The target is the addiction module toxin RelE from Candidatus Roizmanbacteria.

Target sequence: MYSIYLYKSRTDRPIIEKFIDSMDKDMQVRVRNAMRLLQTYGLVLLHNDFVRKIHQHPDIYELRLKGSIHIRLLFFLYNHSSFVIVHGYIKKSQKLPRRDIDIALKRVREFE

Starting antibody Fv, numbered sequentially along its heavy (H:) and light (L:) chains: VH: QVQLQQSGPELVRPGASVKMSCKASGYTITIRDIHWVKQRPGQALEWIGMIFQHFDKLTLNQKFRGKATLNVDKSSNTAYMQLSSLTSEDSAVYYCARGDVKKHYWGQGTTLTVSS VL: DIQMTQSPASLSASVGETVTITCRASENIGSNLTWYQQKQGKSPQLLVYNAKSLAEGVPSRFSGSGSGTQFSLKINSLQPEDFGGYFCQHSTPTSLTFGGGTKLEVK

Modelled complex:
Amino acid sequence: MYSIYLYKSRTDRPIIEKFIDSMDKDMQVRVRNAMRLLQTYGLVLLHNDFVRKIHQHPDIYELRLKGSIHIRLLFFLYNHSSFVIVHGYIKKSQKLPRRDIDIALKRVREFE
Amino acid sequence: QVQLQQSGPELVRPGASVKMSCKASGYTITIRDIHWVKQRPGQALEWIGMIFQHFDKLTLNQKFRGKATLNVDKSSNTAYMQLSSLTSEDSAVYYCARGDVKKHYWGQGTTLTVSS
Amino acid sequence: DIQMTQSPASLSASVGETVTITCRASENIGSNLTWYQQKQGKSPQLLVYNAKSLAEGVPSRFSGSGSGTQFSLKINSLQPEDFGGYFCQHSTPTSLTFGGGTKLEVK
Repeated sequence: MYSIYLYKSRTDRPIIEKFIDSMDKDMQVRVRNAMRLLQTYGLVLLHNDFVRKIHQHPDIYELRLKGSIHIRLLFFLYNHSSFVIVHGYIKKSQKLPRRDIDIALKRVREFE
Repeated sequence: QVQLQQSGPELVRPGASVKMSCKASGYTITIRDIHWVKQRPGQALEWIGMIFQHFDKLTLNQKFRGKATLNVDKSSNTAYMQLSSLTSEDSAVYYCARGDVKKHYWGQGTTLTVSS
Repeated sequence: DIQMTQSPASLSASVGETVTITCRASENIGSNLTWYQQKQGKSPQLLVYNAKSLAEGVPSRFSGSGSGTQFSLKINSLQPEDFGGYFCQHSTPTSLTFGGGTKLEVK
């Protein structure tokens, strides 16, 4: 069992919560259910299509949601029992999401 | 270099209160959870609680509710623990600690002696 | 609450021997188990995280094993610097639980 923290800026702006709240209600439910799976199983989810590792040193993971829109939540293992979701985006193409990875990297490094 | 520097030893009377400190260097203390741990001589470690100010999270072990109060002062980059209504059972070494996944950082400990 | 039962409480051994310390959890904790070394008068030092992964700088003569409810720390070919205290730990979002500890003494 893990805690899930949602990134907020140093000025307390709830960036991830606002991203989730911008979606329709069906997608909000799917996002919260996916986070509950991450809370329950952690990185065991790497053995299926729900989680992928997208960066090393530092390790950054992607929580993948399928549906009418393709949601991605980028997160890292903060300590032995906690994850921080640092970025959310809508996947529009198959291209590598360099901008989104760079945003996540910057936010992860704020906790170093 | 991440370091946690704890305040010096304390000798206090039963019934008093004591406040001990844990000063962080090498990072901003509010961005990590800080844990407090008690160890009596020759005994196991006992978790007191943690504070994670960035996410407004504070958790205490039920055994220490009413005994321990945890705070963080952002301006001095220091965590504090206050122990109240002291008894001889509170005589121990107290540690502050920060745990990343692959690295853990512990303060050097603060020795508290409660003596009449 | 999850209880951690560590054994033995004390252990005497000679340099060059191999020793094993065990930790049992009161319920299945997966691989969420940490091992620490604590020398007398010093703060704890991380040895093993996630049951089996050695922390940075820890000699390969240390190894962790187990999952679920049964865990072990093995020290091959003891060195003089290995004598001291050892304990296991499990963490949840709301608590840290420590084993009772093992004192490893020179024979």

All structures and outcomes here are computed rather than measured, so every statement about binding is a prediction from a modeled interface score.

What happens if an aspartate in CDR-H1 grows by one carbon, in H:D33E? The aspartate packs against Y78 and hydrogen bonds to N79 (residues without a prefix are always the target's). The change is computed to be unfavorable. Glutamate keeps both partners and adds hydrogen bonds to Y5 and Y78, so the contacts do not explain the loss. Holding a longer, more flexible acid in place may cost more than those bonds return.

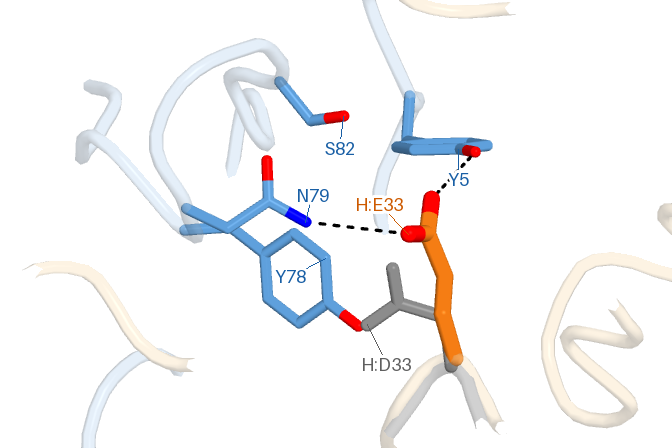
H:D33E beside Y5, Y78 and N79, with the old side chain gray, the new one orange and target residues blue. Only one of the repeated predictions is pictured each time, with dashes for its possible hydrogen bonds; a bond that most other predictions lack is treated as absent in the text.

How does a glutamate fare in CDR-L3, with L:S91E? The serine only grazes H80 and S81. This variant is superior by the score and becomes the parent sequence, on which further changes are made. Glutamate packs against both residues and hydrogen bonds to N79 and S81, while H:V101 gains packing on H80. The longer side chain probably reaches a polar loop that serine could hardly touch.

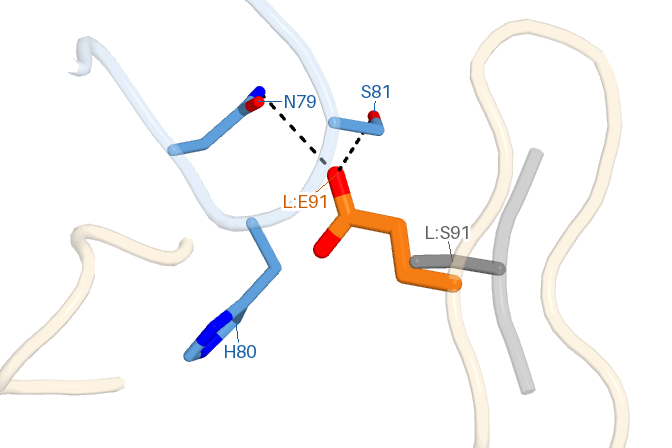
L:S91E with the target's N79, H80 and S81.

Can a charge replace a hydrophobic side chain in CDR-H1, as in H:I31D? The isoleucine rests against F111. The change is computed to be strongly unfavorable. Aspartate forms a salt bridge with R10 but gives up F111, H:R32 loses its bond to the Y78 backbone, and H:F55 loses packing on L6 and K8. An exposed salt bridge seems poor compensation, especially with the acidic E110 and E112 nearby.

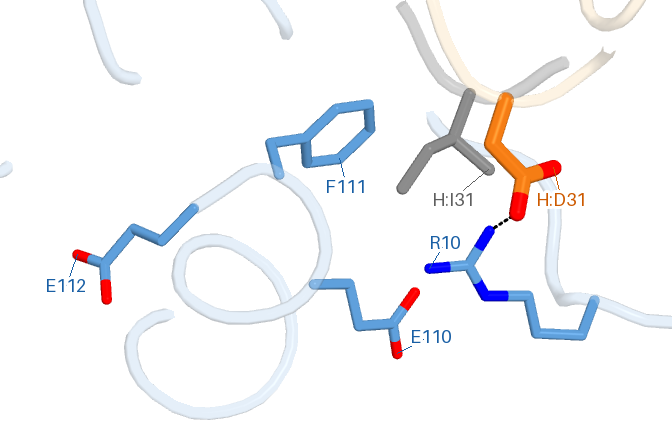
H:I31D with the target's R10, E110, F111 and E112.

What about the next residue, with H:R32V? This arginine hydrogen bonds to the backbones of Y78 and F111, and also bonds to and packs against the Y78 side chain. The variant is far inferior by the score, and the model cannot place it reliably on the target. Short, nonpolar valine presumably has no way to bridge those two residues.

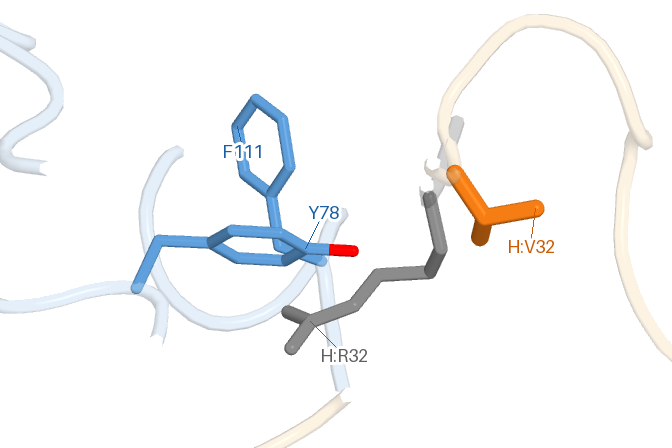
H:R32V with the target's Y78 and F111.

Does an arginine at the edge of the interface matter? H:R98H replaces one in CDR-H3 that just brushes F111 and E112. The result is computed to be unfavorable. Histidine makes no lasting contact, and H:I31, H:R32 and H:F55 each lose an interaction. The arginine may support the neighboring loops, or offer a useful positive charge near the target's acidic end.

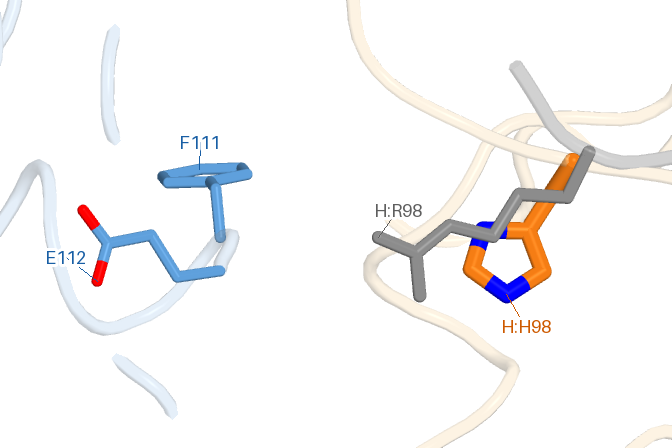
H:R98H with the target's F111 and E112.

What does a longer amide do in CDR-L2, with L:N50Q? The asparagine makes only glancing contact with H80. By the score, the change is about neutral, and the parent sequence stays. Glutamine touches H80 just as lightly, so the extra length apparently finds nothing to use.

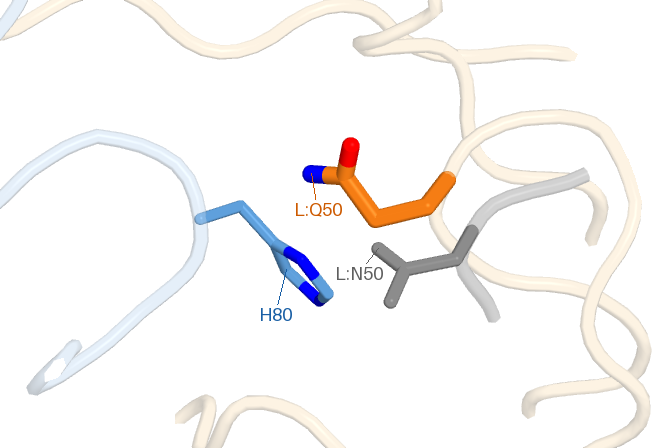
L:N50Q with the target's H80.

Would an aromatic ring suit CDR-L1? L:N32Y replaces an asparagine that hydrogen bonds to the H80 backbone. The variant comes out inferior by the score. Tyrosine packs against H80 but drops that bond, and the heavy chain loses bonds to Y78 and N79 along with packing on K8. The bulky ring may shift how the whole antibody sits.

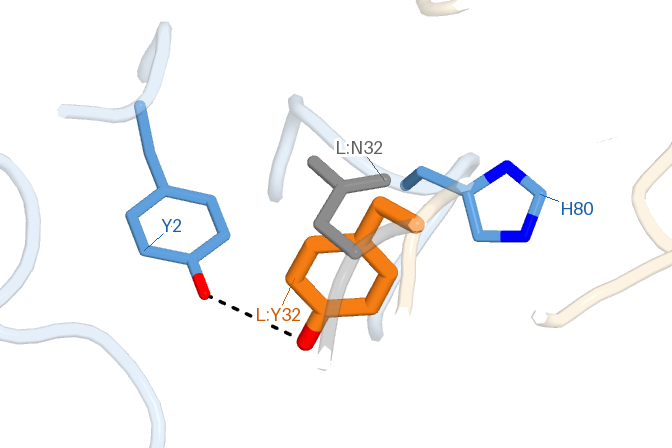
L:N32Y with the target's Y2 and H80.

Can a large, partly polar ring stand in for arginine, in H:R32Y? The arginine links Y78 to the F111 backbone. The computed effect is heavily unfavorable, and no trustworthy binding geometry emerges. Size alone seems insufficient, since tyrosine lacks arginine's flexibility, charge and multiple hydrogen bond donors.

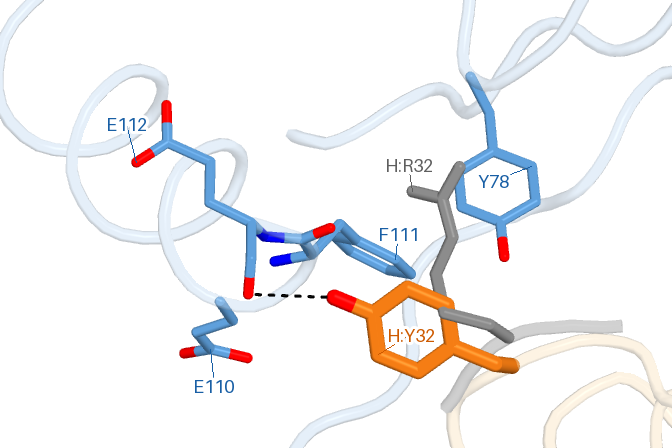
H:R32Y with the target's Y78, E110, F111 and E112.

What if the CDR-L1 amide is lengthened, with L:N32Q? Again the asparagine's contact is its bond to the H80 backbone. This change is computed to be favorable and joins L:S91E in the parent sequence. Glutamine keeps that bond, adds another to the M1 backbone and packs against Y2. Elsewhere, H:H104 trades a hydrogen bond to H80 for packing. Unlike tyrosine, the slender amide appears able to reach the target's N-terminus while still holding the H80 backbone.

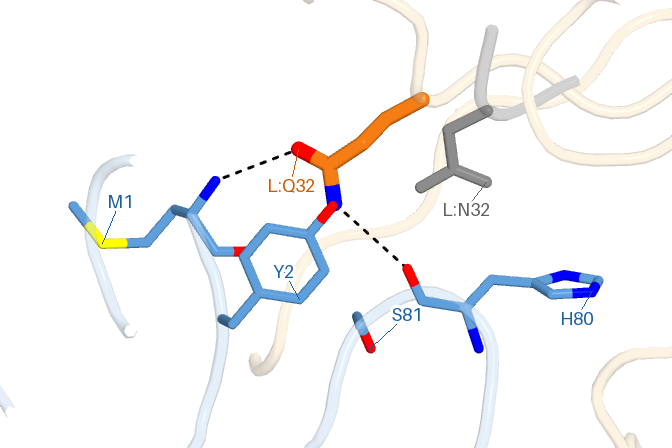
L:N32Q with the target's M1, Y2, H80 and S81.

How much does the CDR-H1 aspartate contribute, judging by H:D33A? In the current parent sequence it hydrogen bonds to Y78 and N79, packs against Y78, and also bonds to Y78 through its own backbone. The score is essentially unchanged, and alanine is not adopted. Of these contacts only the backbone bond survives. The carboxylate's bonds may merely repay the cost of taking it out of water, which would fit glutamate's failure to gain from extra ones.

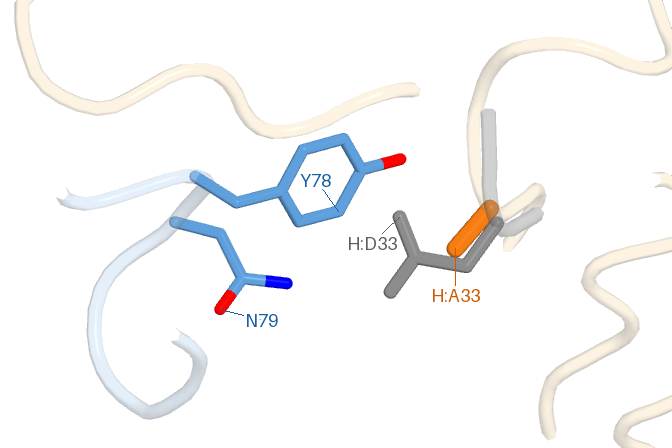
H:D33A with the target's Y78 and N79.

Could a shorter, neutral group serve in CDR-L3, with L:E91N? The glutamate now packs against S81 and hydrogen bonds to it. By the score, the variant is inferior to the parent sequence. Asparagine keeps the bond but not the packing, and H:V101 loses its backbone bond to H80. Together with the serine result, this suggests a need for reach, charge or both.

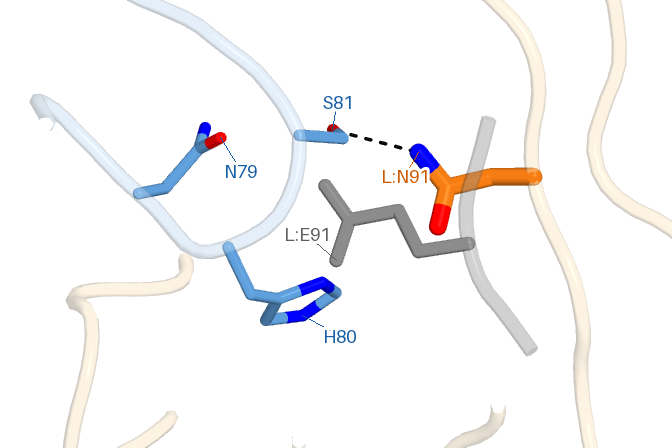
L:E91N with the target's N79, H80 and S81.

Will a small hydrogen bond donor do in CDR-H1? H:R32S replaces the arginine that spans Y78 and F111. The change is computed to be very unfavorable. Serine scarcely reaches Y78, and H:D33 loses its hold on that residue too. New contacts appear from H:F55, H:R98 and H:V101, but they apparently cannot make up for the missing bridge.

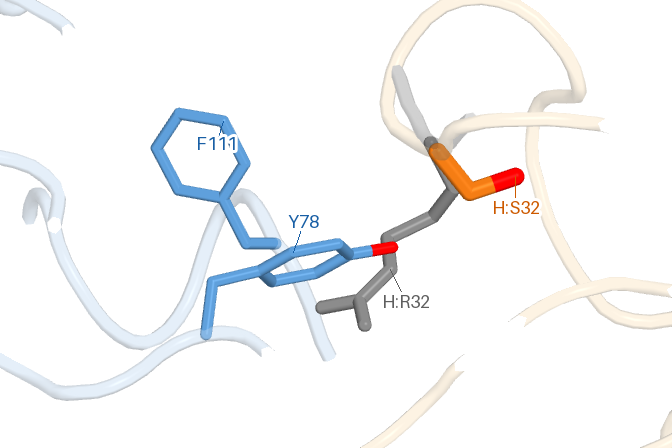
H:R32S with the target's Y78 and F111.

What does a larger hydrophobic residue do in CDR-L3, with L:P93L? The proline lies against M1, Y2 and S3. The variant is inferior by a wide margin in the score. Leucine keeps all three contacts and adds Q39, but L:Q32 loses its bond to the H80 backbone and H:R32 loses one to Y78. Proline's rigid ring probably sets a loop shape that matters more than extra packing.

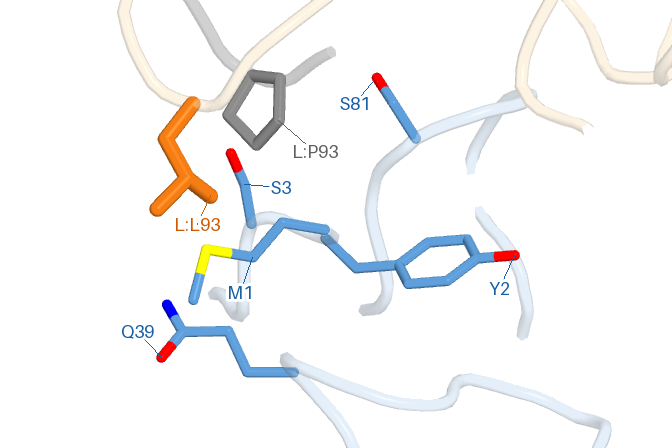
L:P93L with the target's M1, Y2, S3 and Q39.

Is a long, neutral donor enough, in H:R32Q? The arginine packs against Y78 and bonds to its side chain and to the backbones of Y78 and F111. This too is computed to be strongly unfavorable. Glutamine retains all of these except the Y78 backbone bond, while H:V101 and L:Q32 each lose a contact with H80. With four replacements faring so poorly, the likely requirement is arginine's combination of length, donors and positive charge.

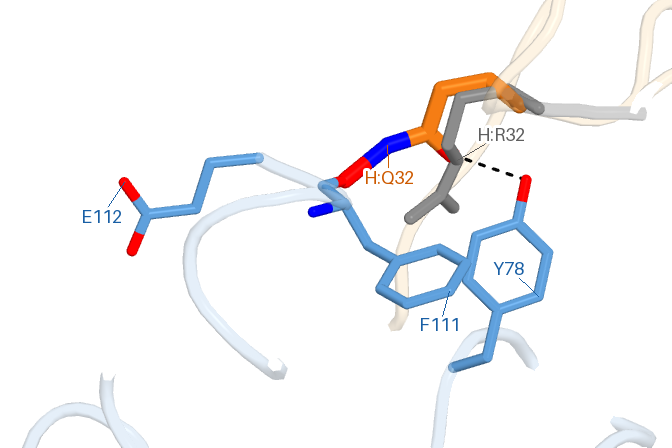
H:R32Q with the target's Y78, F111 and E112.

What if a ring in CDR-H2 gives way to a branched chain, with H:F52I? The phenylalanine packs against Y5 and Y78. The variant is far superior by the score and becomes the parent sequence. Isoleucine keeps both partners, H:F55 gains packing on Y78 and V84, and the H:I31 backbone bonds to Y78, although H:R32 and H:D33 give up some contacts with that tyrosine. The smaller side chain plausibly lets its neighbors settle more closely onto this hydrophobic patch.

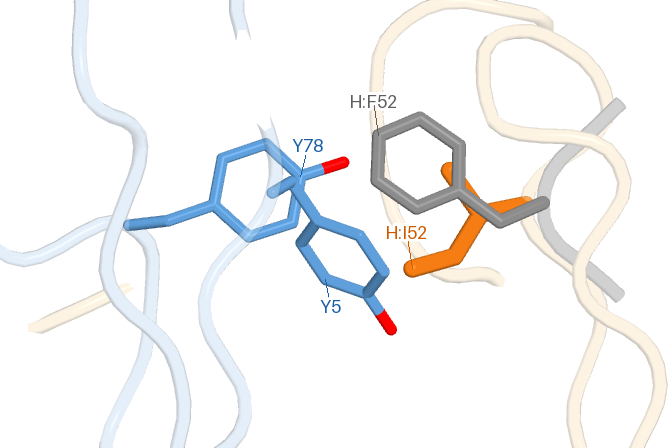
H:F52I with the target's Y5 and Y78.

Does the type of ring matter in CDR-H3, with H:H104F? The histidine packs against the target's H80. The change is computed to be roughly neutral and is not kept. Phenylalanine makes only faint contact with H80, L:T92 gains a backbone bond to S81, and H:D33 loses its backbone bond to Y78. These shifts may simply cancel.

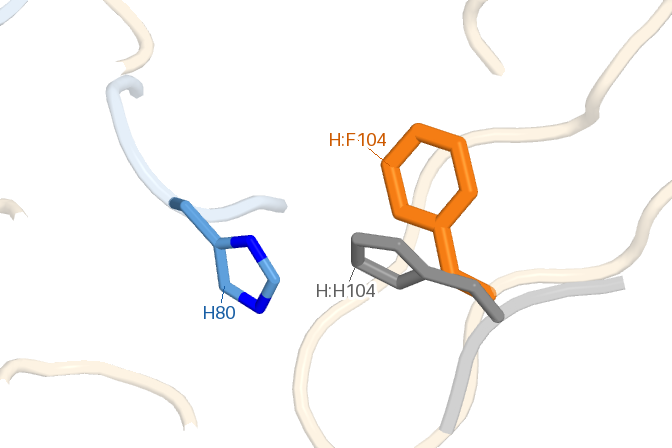
H:H104F with the target's H80.

The best design overall carries L:S91E, L:N32Q and H:F52I. It is far superior to the start by the score, and its interface is predicted with confidence.

Final sequence: VH: QVQLQQSGPELVRPGASVKMSCKASGYTITIRDIHWVKQRPGQALEWIGMIIQHFDKLTLNQKFRGKATLNVDKSSNTAYMQLSSLTSEDSAVYYCARGDVKKHYWGQGTTLTVSS VL: DIQMTQSPASLSASVGETVTITCRASENIGSQLTWYQQKQGKSPQLLVYNAKSLAEGVPSRFSGSGSGTQFSLKINSLQPEDFGGYFCQHETPTSLTFGGGTKLEVK

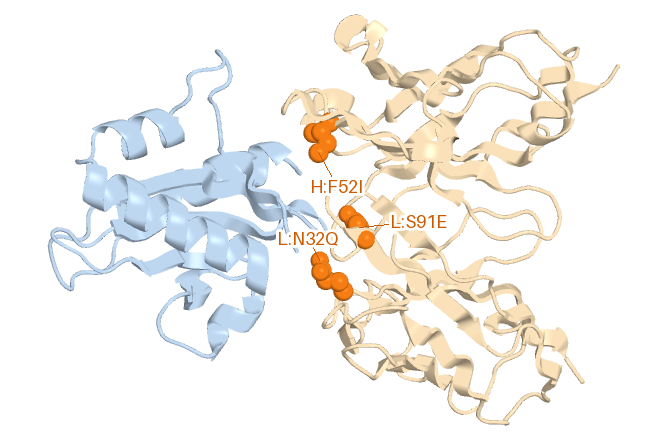
The final complex, with the target pale blue, the binder pale orange and the side chains that differ from the start as orange spheres.

What, then, does this target want from a binder? Around Y5, Y78, V84 and F111, the predictions favor arginine at H:32 amid hydrophobic packing, with isoleucine at H:31 and H:52. H:F55 covers this patch and H:V101 lies against L77, N79 and H80, though neither was varied. Along N79 to S81 and the N-terminus, they favor long, slender polar side chains, glutamate at L:91 and glutamine at L:32, with proline retained at L:93. Arginine is also preferred to histidine at H:98.

Positions H:33, L:50 and H:104 each tolerate a substitution without predicted gain. The predictions argue against replacing H:R32, putting an acid at H:31, lengthening the acid at H:33, shortening L:91, or adding bulk at L:32 or L:93. They also caution against judging a change by its new contacts alone, since what its neighbors gain or lose can matter as much.